# Side-chain substitutions in a minibinder against the toxin RelE

The site on the addiction module toxin RelE, from unclassified Candidatus Omnitrophota, posed a problem of mixed chemistry. Phenylalanine, leucine and proline lay among lysine, arginine and glutamate, so a binder had to cover nonpolar surface while accommodating nearby charges. All structures and outcomes were computed, and none was confirmed experimentally.

Target sequence: MKKVSCEYFVTDSSWVPVREFIDSLVPKTQRKFFFVVGLLEEFGHKLPQPHAKYIGDEILELRFKGREGAIRVLYFFFHQDRAIFTNGFIKKSDKTPKNEREVAIQRRKLFLERTGKQK

Starting binder, 73 residues: MNFTEEEKKVIKAALSIFKAVAEANGYEVEFPKDFTEQEKLKFGYALLKQAKKFYPDLKSPEELLKALKEFLE

A model of the two together, with the target as the first chain:
């Protein structure tokens, strides 16, 4: 089974949105994130629901529960061996907020543009 | 990867915990349709391996399964 490396998206200003989001959570919730990241690294595209859900436009949703509530981290795969975390949020409704989905789509586009210049 | 019968028992317990916690949260566990029985066992083993990573001093299967439940809840 092919391993996947997990990475954070970094903005042009060197900001790391998902790291900042995870840092804002209590330590127990942070450990749950890294637990689920370990599963994602092991199983990649085959990570079962409920921890992974495809939400369209090449964007997936990593899912876990913490003290803060239902935690969501959006990501996409690059070259099938890298998972890039774009943004995180605490779910307040049954659906992924449209603005969070748009952020993930835009960050994926920017990431592909940057890596396409080097390859 | 070959699992002993003793290992399979613990792995199947881990898979049962995973399913039960997901169902308690209103979700159903959905494996890829091409997942073989061996791949399901590897997933259950990965659940235990993650729990062991965060609690490296746990030595009994019962302790490890309890730690897994806490991570999934």
């Amino acid at each position: 089974m092919k391993k996947v490396s997990c990475e954070y998206f970094v903005t042009d200003s060197s900001w790391v949105p998902v790291r900042e989001f995870i840092d804002s959570l209590v330590p127990k919730t942070q450990r749950k994130f890294f637990f689920v990241v370990g599963l994602l690294e092991e199983f990649g595209h085959k990570l079962p629901q409920p921890h992974a859900k495809y939400i369209g436009d090449e964007i997936l949703e990593l899912r876990f529960k913490g003290r803060e509530g239902a935690i969501r981290v959006l990501y996409f795969f690059f070259h099938q061996d890298r998972a890039i975390f774009t943004n995180g949020f605490i779910k307040k409704s049954d659906k992924t907020p449209k603005n969070e989905r748009e952020v993930a789509i835009q960050r994926r586009k920017l990431f592909l543009e940057r890596t396409g210049k080097q390859k | 990867m070959n699992f002993t019968e003793e290992e399979k028992k613990v792995i199947k317990a881990a898979l049962s915990i995973f399913k039960a916690v997901a169902e308690a949260n209103g979700y159903e566990v959905e494996f890829p349709k091409d997942f073989t029985e061996q791949e399901k066992l590897k997933f259950g083993y990965a659940l235990l391996k993650q729990a062991k990573k965060f609690y490296p001093d746990l030595k009994s299967p019962e302790e490890l399964l309890k730690a897994l439940k806490e991570f999934l809840e």

Each mutant was built on, and compared with, the best design up to that point, called the current lead. Residues belong to the binder unless assigned to the target.

## 1. E30I

Loop residue E30 formed hydrogen bonds with target Q49, including one between their backbones. With E30I, predicted binding came out far stronger than for the starting design, and the mutant became the current lead. Isoleucine kept the backbone bond and rested against target Q49, suggesting that nonpolar packing served better here than a carboxylate.

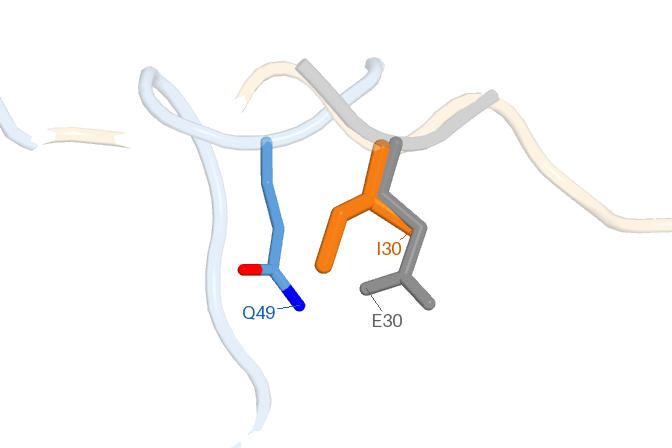
E30I beside target Q49, with the old side chain gray, the new one orange and the target residue blue. These views use one predicted model apiece and draw its polar contacts as dashes; the text goes by what most predictions agree on, which may be fewer bonds.

## 2. Q50I and E73Y

Q50 in helix 2 lay against target F35, G38 and L39, while the terminal E73 grazed target K32 and K65. In the model, Q50I with E73Y seemed highly unfavorable to binding, and both were dropped. The binder could not be placed reliably, leaving no basis for assigning the loss to either substitution.

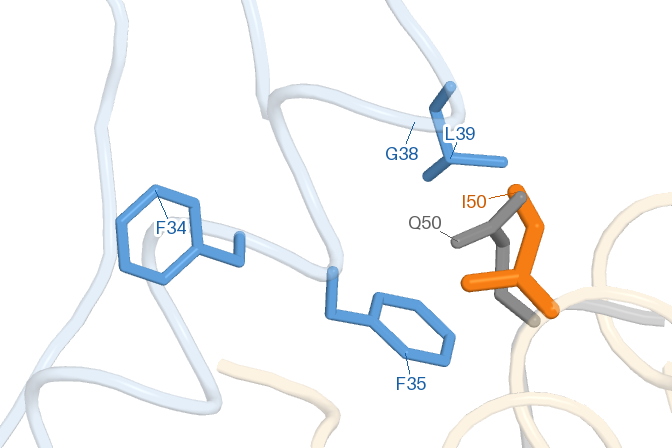
Q50I with target F34, F35, G38 and L39.

## 3. L47V and K49G

In helix 2, L47 contacted target L39 and K49 formed a salt bridge with target E42. L47V with K49G gave a worse predicted binder and was not retained. Valine still reached target L39, but the salt bridge disappeared. Elsewhere, F18 and A22 left target P50 as V29 met it. The lost charge pair or the weaker helix preference of both new residues may have been responsible.

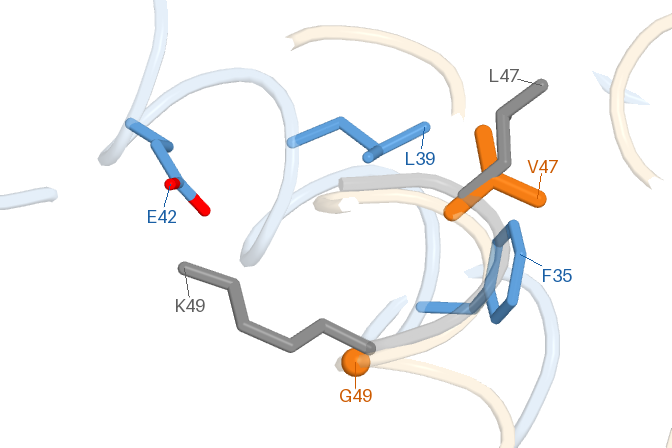
L47V and K49G with target F35, L39 and E42.

## 4. I30D

Loop residue I30 held target Q49 through packing and a backbone hydrogen bond. With I30D, modelled binding came out far weaker than for the current lead, which was kept. Aspartate only brushed target P48 and Q49. As with the original glutamate, an acidic side chain appeared to suit this position poorly.

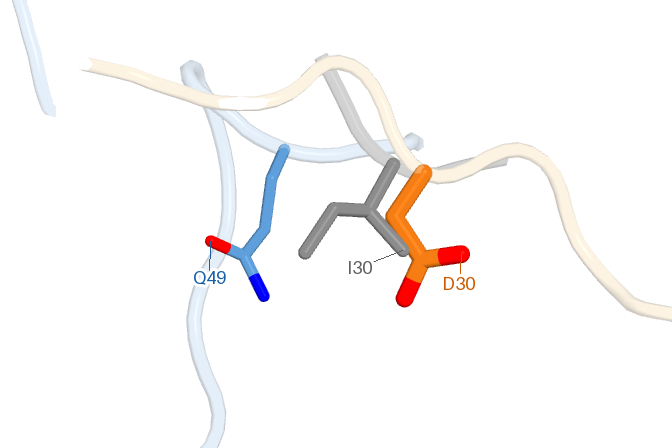
I30D beside target Q49.

## 5. V29F and P32M

In the same loop, V29 lightly touched target Q49 and P50, and P32 rested on target K46. V29F with P32M seemed unfavorable to predicted binding and was set aside. F29 found no stable partner, M32 met target P48, and both the I30 backbone bond to target Q49 and the D34 salt bridge to target K46 were lost. Added bulk or removal of the rigid proline may have displaced the loop.

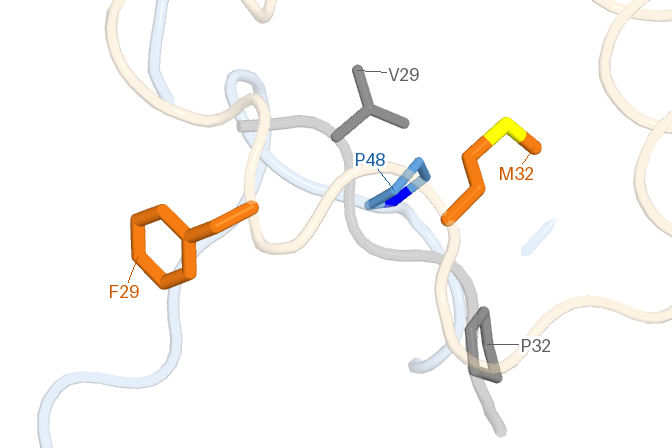
V29F and P32M with target P48, the old binder superimposed on the new pose.

## 6. I30L

I30 lay along target Q49, with their backbones hydrogen-bonded. I30L produced essentially no change in predicted binding, so isoleucine stayed. Leucine preserved both interactions, implying that aliphatic character mattered more than where the side chain branched.

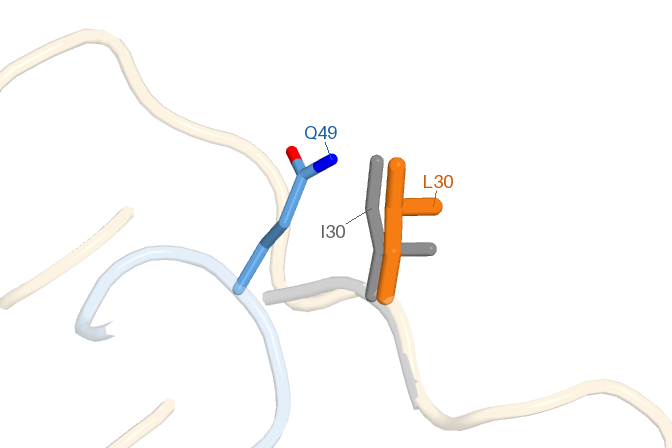
I30L beside target Q49.

## 7. V29H

V29 made only glancing contact with target Q49 and P50. With V29H, computed binding came out weaker than for the current lead, and valine was kept. Histidine made no lasting contact, Y27 lost target R63 and R72, and I30 lost its packing against target Q49. Valine may therefore have helped position its loop neighbors.

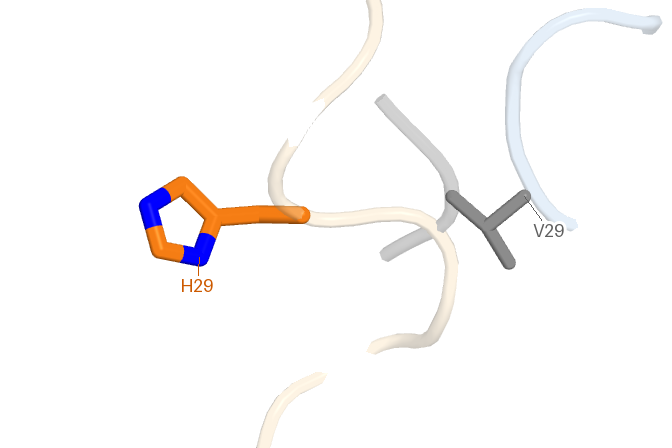
V29H, with the old binder superimposed on the new pose and no target residue near enough to draw.

## 8. N25Q and F31Y

N25 in helix 1 scarcely reached target K65, and loop residue F31 sat against target P48. N25Q with F31Y seemed favorable to predicted binding, and both entered the current lead. Q25 now leaned on target K65, while Y31 kept the contact with target P48. The longer reach of glutamine offered a plausible explanation, although neither substitution was tested alone.

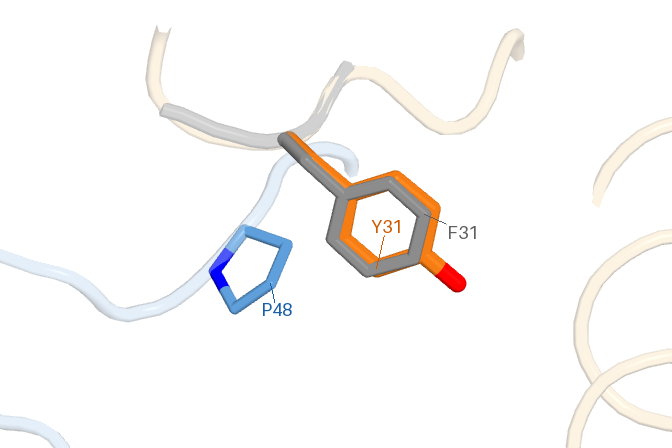
F31Y beside target P48.

## 9. K42A

K42 in helix 2 skimmed target F43. K42A made no appreciable difference to modelled binding and was not adopted. Alanine made similarly marginal contact, suggesting that the lysine side chain contributed little.

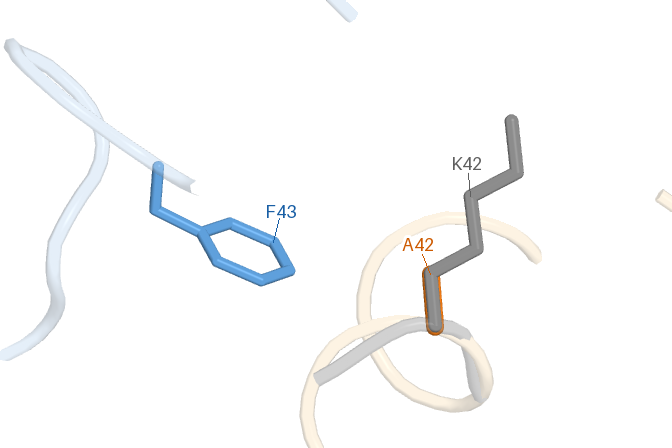
K42A beside target F43.

## 10. Y31S and F43I

Y31 covered target P48, and binder F43 in helix 2 nestled against target L39, F43 and P48. With Y31S and F43I, predicted binding came out far weaker than for the current lead, and the pair was rejected. No dependable bound arrangement emerged. Removing both aromatic rings probably hollowed out the packing around target P48, but their separate shares remained unknown.

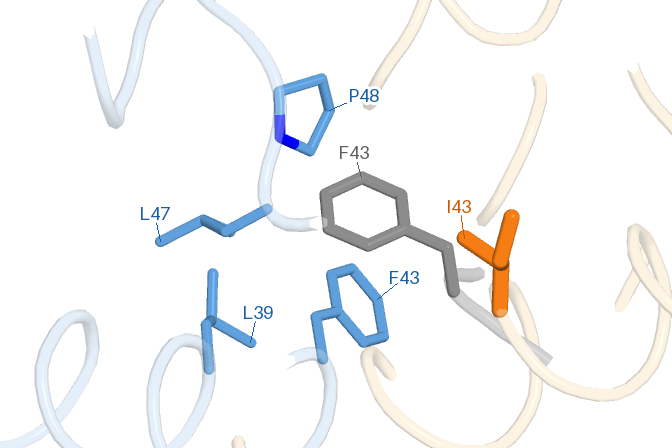
Binder F43I with target L39, F43, L47 and P48.

## 11. Q50I and F54E

In helix 2, Q50 spanned target F35, G38 and L39, and F54 contacted target R31, F34 and F35. Q50I with F54E appeared unfavorable to computed binding and was discarded. I50 retained only target F35, E54 hardly reached target R31, and L68 lost its packing against target F35. Poorer coverage of this largely nonpolar patch, through either substitution or both, was the likely cause.

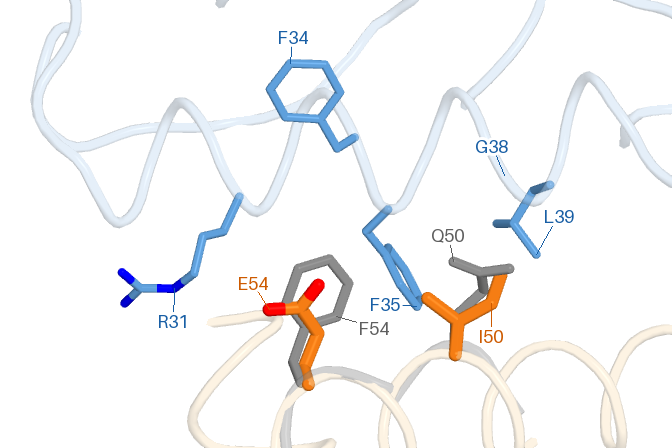
Q50I and F54E with target R31, F34, F35, G38 and L39.

## 12. A51L

A51 in helix 2 made marginal contact with target F35. A51L gave a far better predicted binder, which became the current lead. Leucine itself still only grazed target F35. However, E70 and L72 in helix 3 gained backbone hydrogen bonds to target K28 and K32, respectively, while A22 eased away from target P50 and L68 from target F35. The benefit was probably indirect, with the larger side chain adjusting how helix 3 sat.

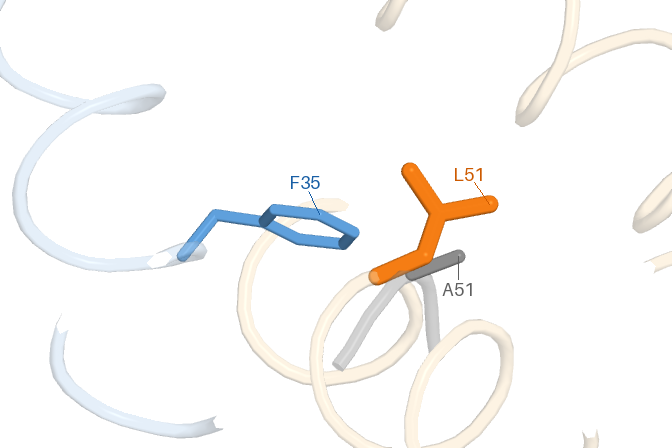
A51L beside target F35.

## 13. L68V

L68 in helix 3 now only brushed target F35. With L68V, modelled binding came out far weaker than for the current lead, so leucine stayed. Valine had no persistent target contact, and Q25, Y27 and P32 lost interactions with target K65, R72 and P48, respectively. Direct contact did not explain so large a loss; leucine may have supported the binder's own fold.

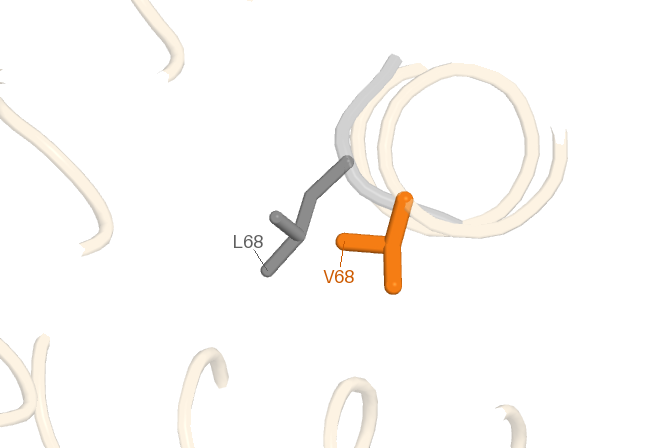
L68V, with the old binder superimposed on the new pose and no target residue near enough to draw.

## 14. F54I

F54 in helix 2 lay against target R31, F34 and F35. F54I seemed inconsequential for predicted binding and was not carried forward. Isoleucine kept target R31 and F35, and F71 replaced L72 as the backbone partner of target K32. An aliphatic side chain apparently sufficed, whereas the glutamate in mutant 11 had largely lost contact.

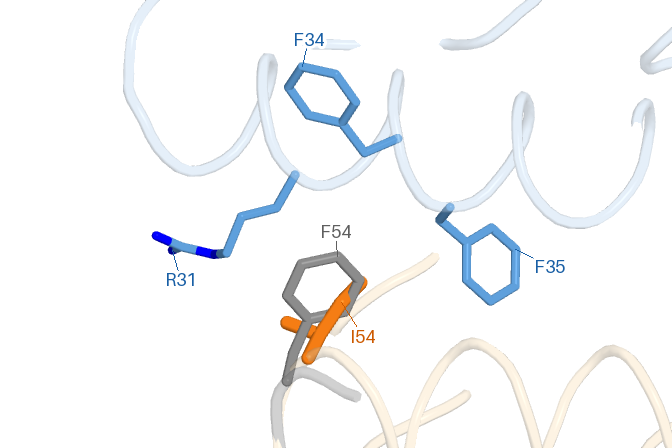
F54I with target R31, F34 and F35.

## 15. Y27Q

Loop residue Y27 contacted target P50, R63 and K65 and hydrogen-bonded to target R72. Y27Q left computed binding about the same, and the current lead stood. Glutamine stayed against target P50 and hydrogen-bonded to target R63, which may have compensated for the missing ring.

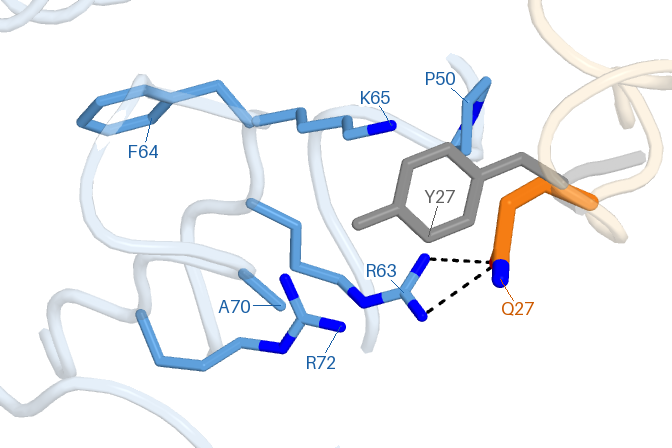
Y27Q with target P50, R63, F64, K65, A70 and R72.

## 16. D34W and K42W

Loop residue D34 formed a salt bridge with target K46, and K42 lay at the fringe of target F43. With D34W and K42W, predicted binding came out weaker than for the current lead, and neither was kept. W42 engaged target M1 and F43, but W34 had no stable partner and binder F35 lost target K46. The losses around that lysine may have outweighed the added packing.

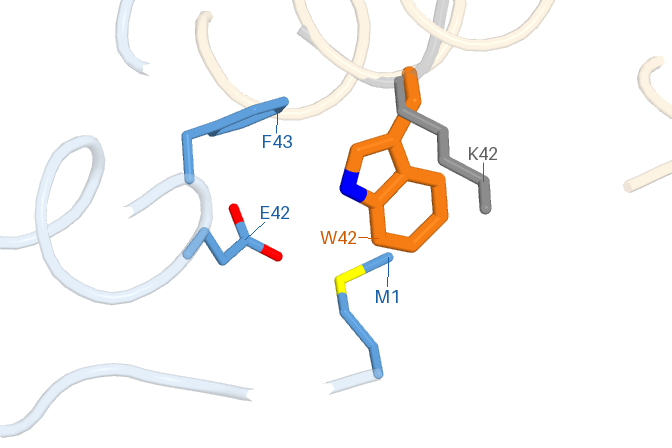
K42W with target M1, E42 and F43.

## 17. I30L and L72H

I30 paired with target Q49, while L72 in helix 3 touched target F35 and made a backbone hydrogen bond to target K32. I30L with L72H seemed highly unfavorable to modelled binding and was rejected. L30 kept its interactions and H72 still met target F35, but the bond to target K32 passed to F71. Q25 and Y27 lost their packing against target K65, and binder F43 lost target L39. Because I30L alone had been neutral in an earlier lead, the more polar histidine was the likelier cause.

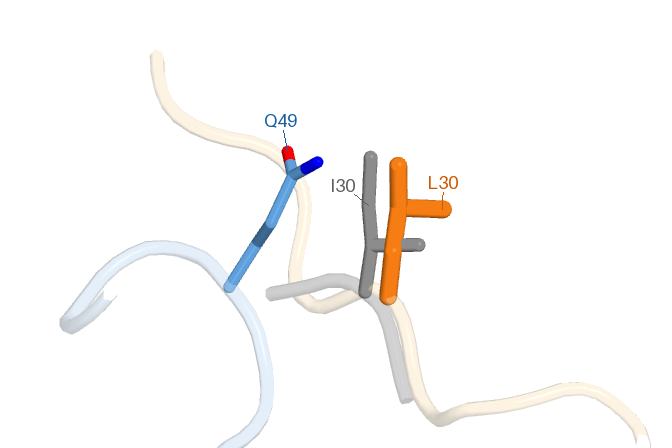
I30L beside target Q49.

## 18. F18H and Y31M

F18 in helix 1 rested on target P50 and H51, and Y31 on target P48. F18H with Y31M brought no real change in predicted binding and was not adopted. H18 gave up target P50 but stayed against target H51 and hydrogen-bonded to it, while M31 still covered target P48. These interactions apparently sufficed, although Q25 and Y27 lost packing with target K65, and P32 with target P48.

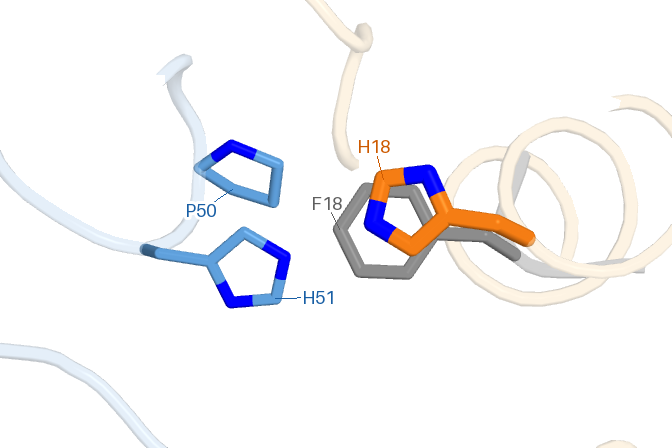
F18H with target P50 and H51.

## 19. F18H and L58A

F18 contacted target P50 and H51, whereas loop residue L58 had no consistent target partner. With F18H and L58A, computed binding came out about equal to that of the current lead, which was kept. H18 again hydrogen-bonded to target H51, and A58 remained unengaged. E70 and L72 lost their backbone bonds to the target as F71 gained one to target K32, suggesting some latitude in how helix 3 attached.

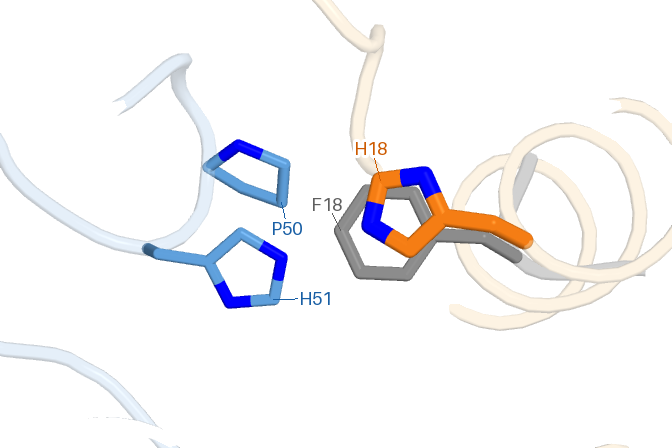
F18H beside target P50 and H51.

## The final design and what the target favors

The best design overall was mutant 12, which carried N25Q, E30I, F31Y and A51L. It was predicted to bind far better than the start, with a confidently modelled interface.

Final sequence: MNFTEEEKKVIKAALSIFKAVAEAQGYEVIYPKDFTEQEKLKFGYALLKQLKKFYPDLKSPEELLKALKEFLE

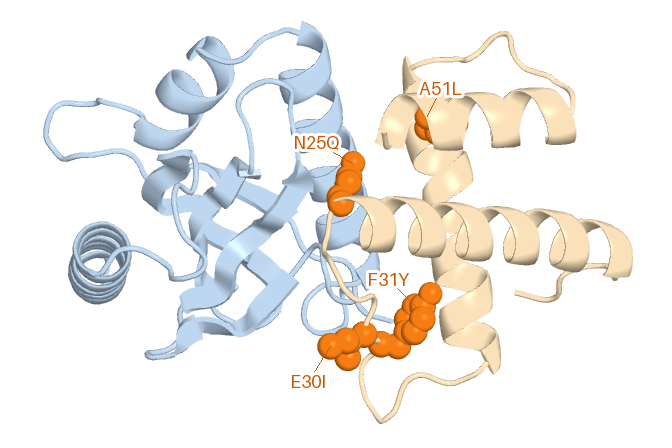
The final complex, with the target pale blue, the binder pale orange and side chains that differ from the start as orange spheres.

The predictions favored broad nonpolar coverage bordered by polar contacts. Along the target loop, this meant isoleucine or leucine at binder position 30, backbone-bonded to target Q49, and a sizeable, largely nonpolar residue at position 31 over target P48. Binder F35, F43, A46, L47, Q50, F54 and F71 covered the helical face around target F35, L39 and F43. At its edge, the favored designs paired acidic D34 and E39 with target K46, and basic K49 with target E42. Leucine was preferred at binder positions 51 and 68 despite little direct contact, and probably also at 72.

Binder positions 18, 27, 42 and 58 tolerated the alternatives histidine, glutamine, alanine and alanine, respectively, and position 54 accepted isoleucine. The predictions argued against an acid at 30, histidine at 29 and valine at 68. With less certainty about individual residues, they also disfavored paired substitutions that shrank both 31 and 43, put isoleucine at 50, or removed a salt bridge to target E42 or K46.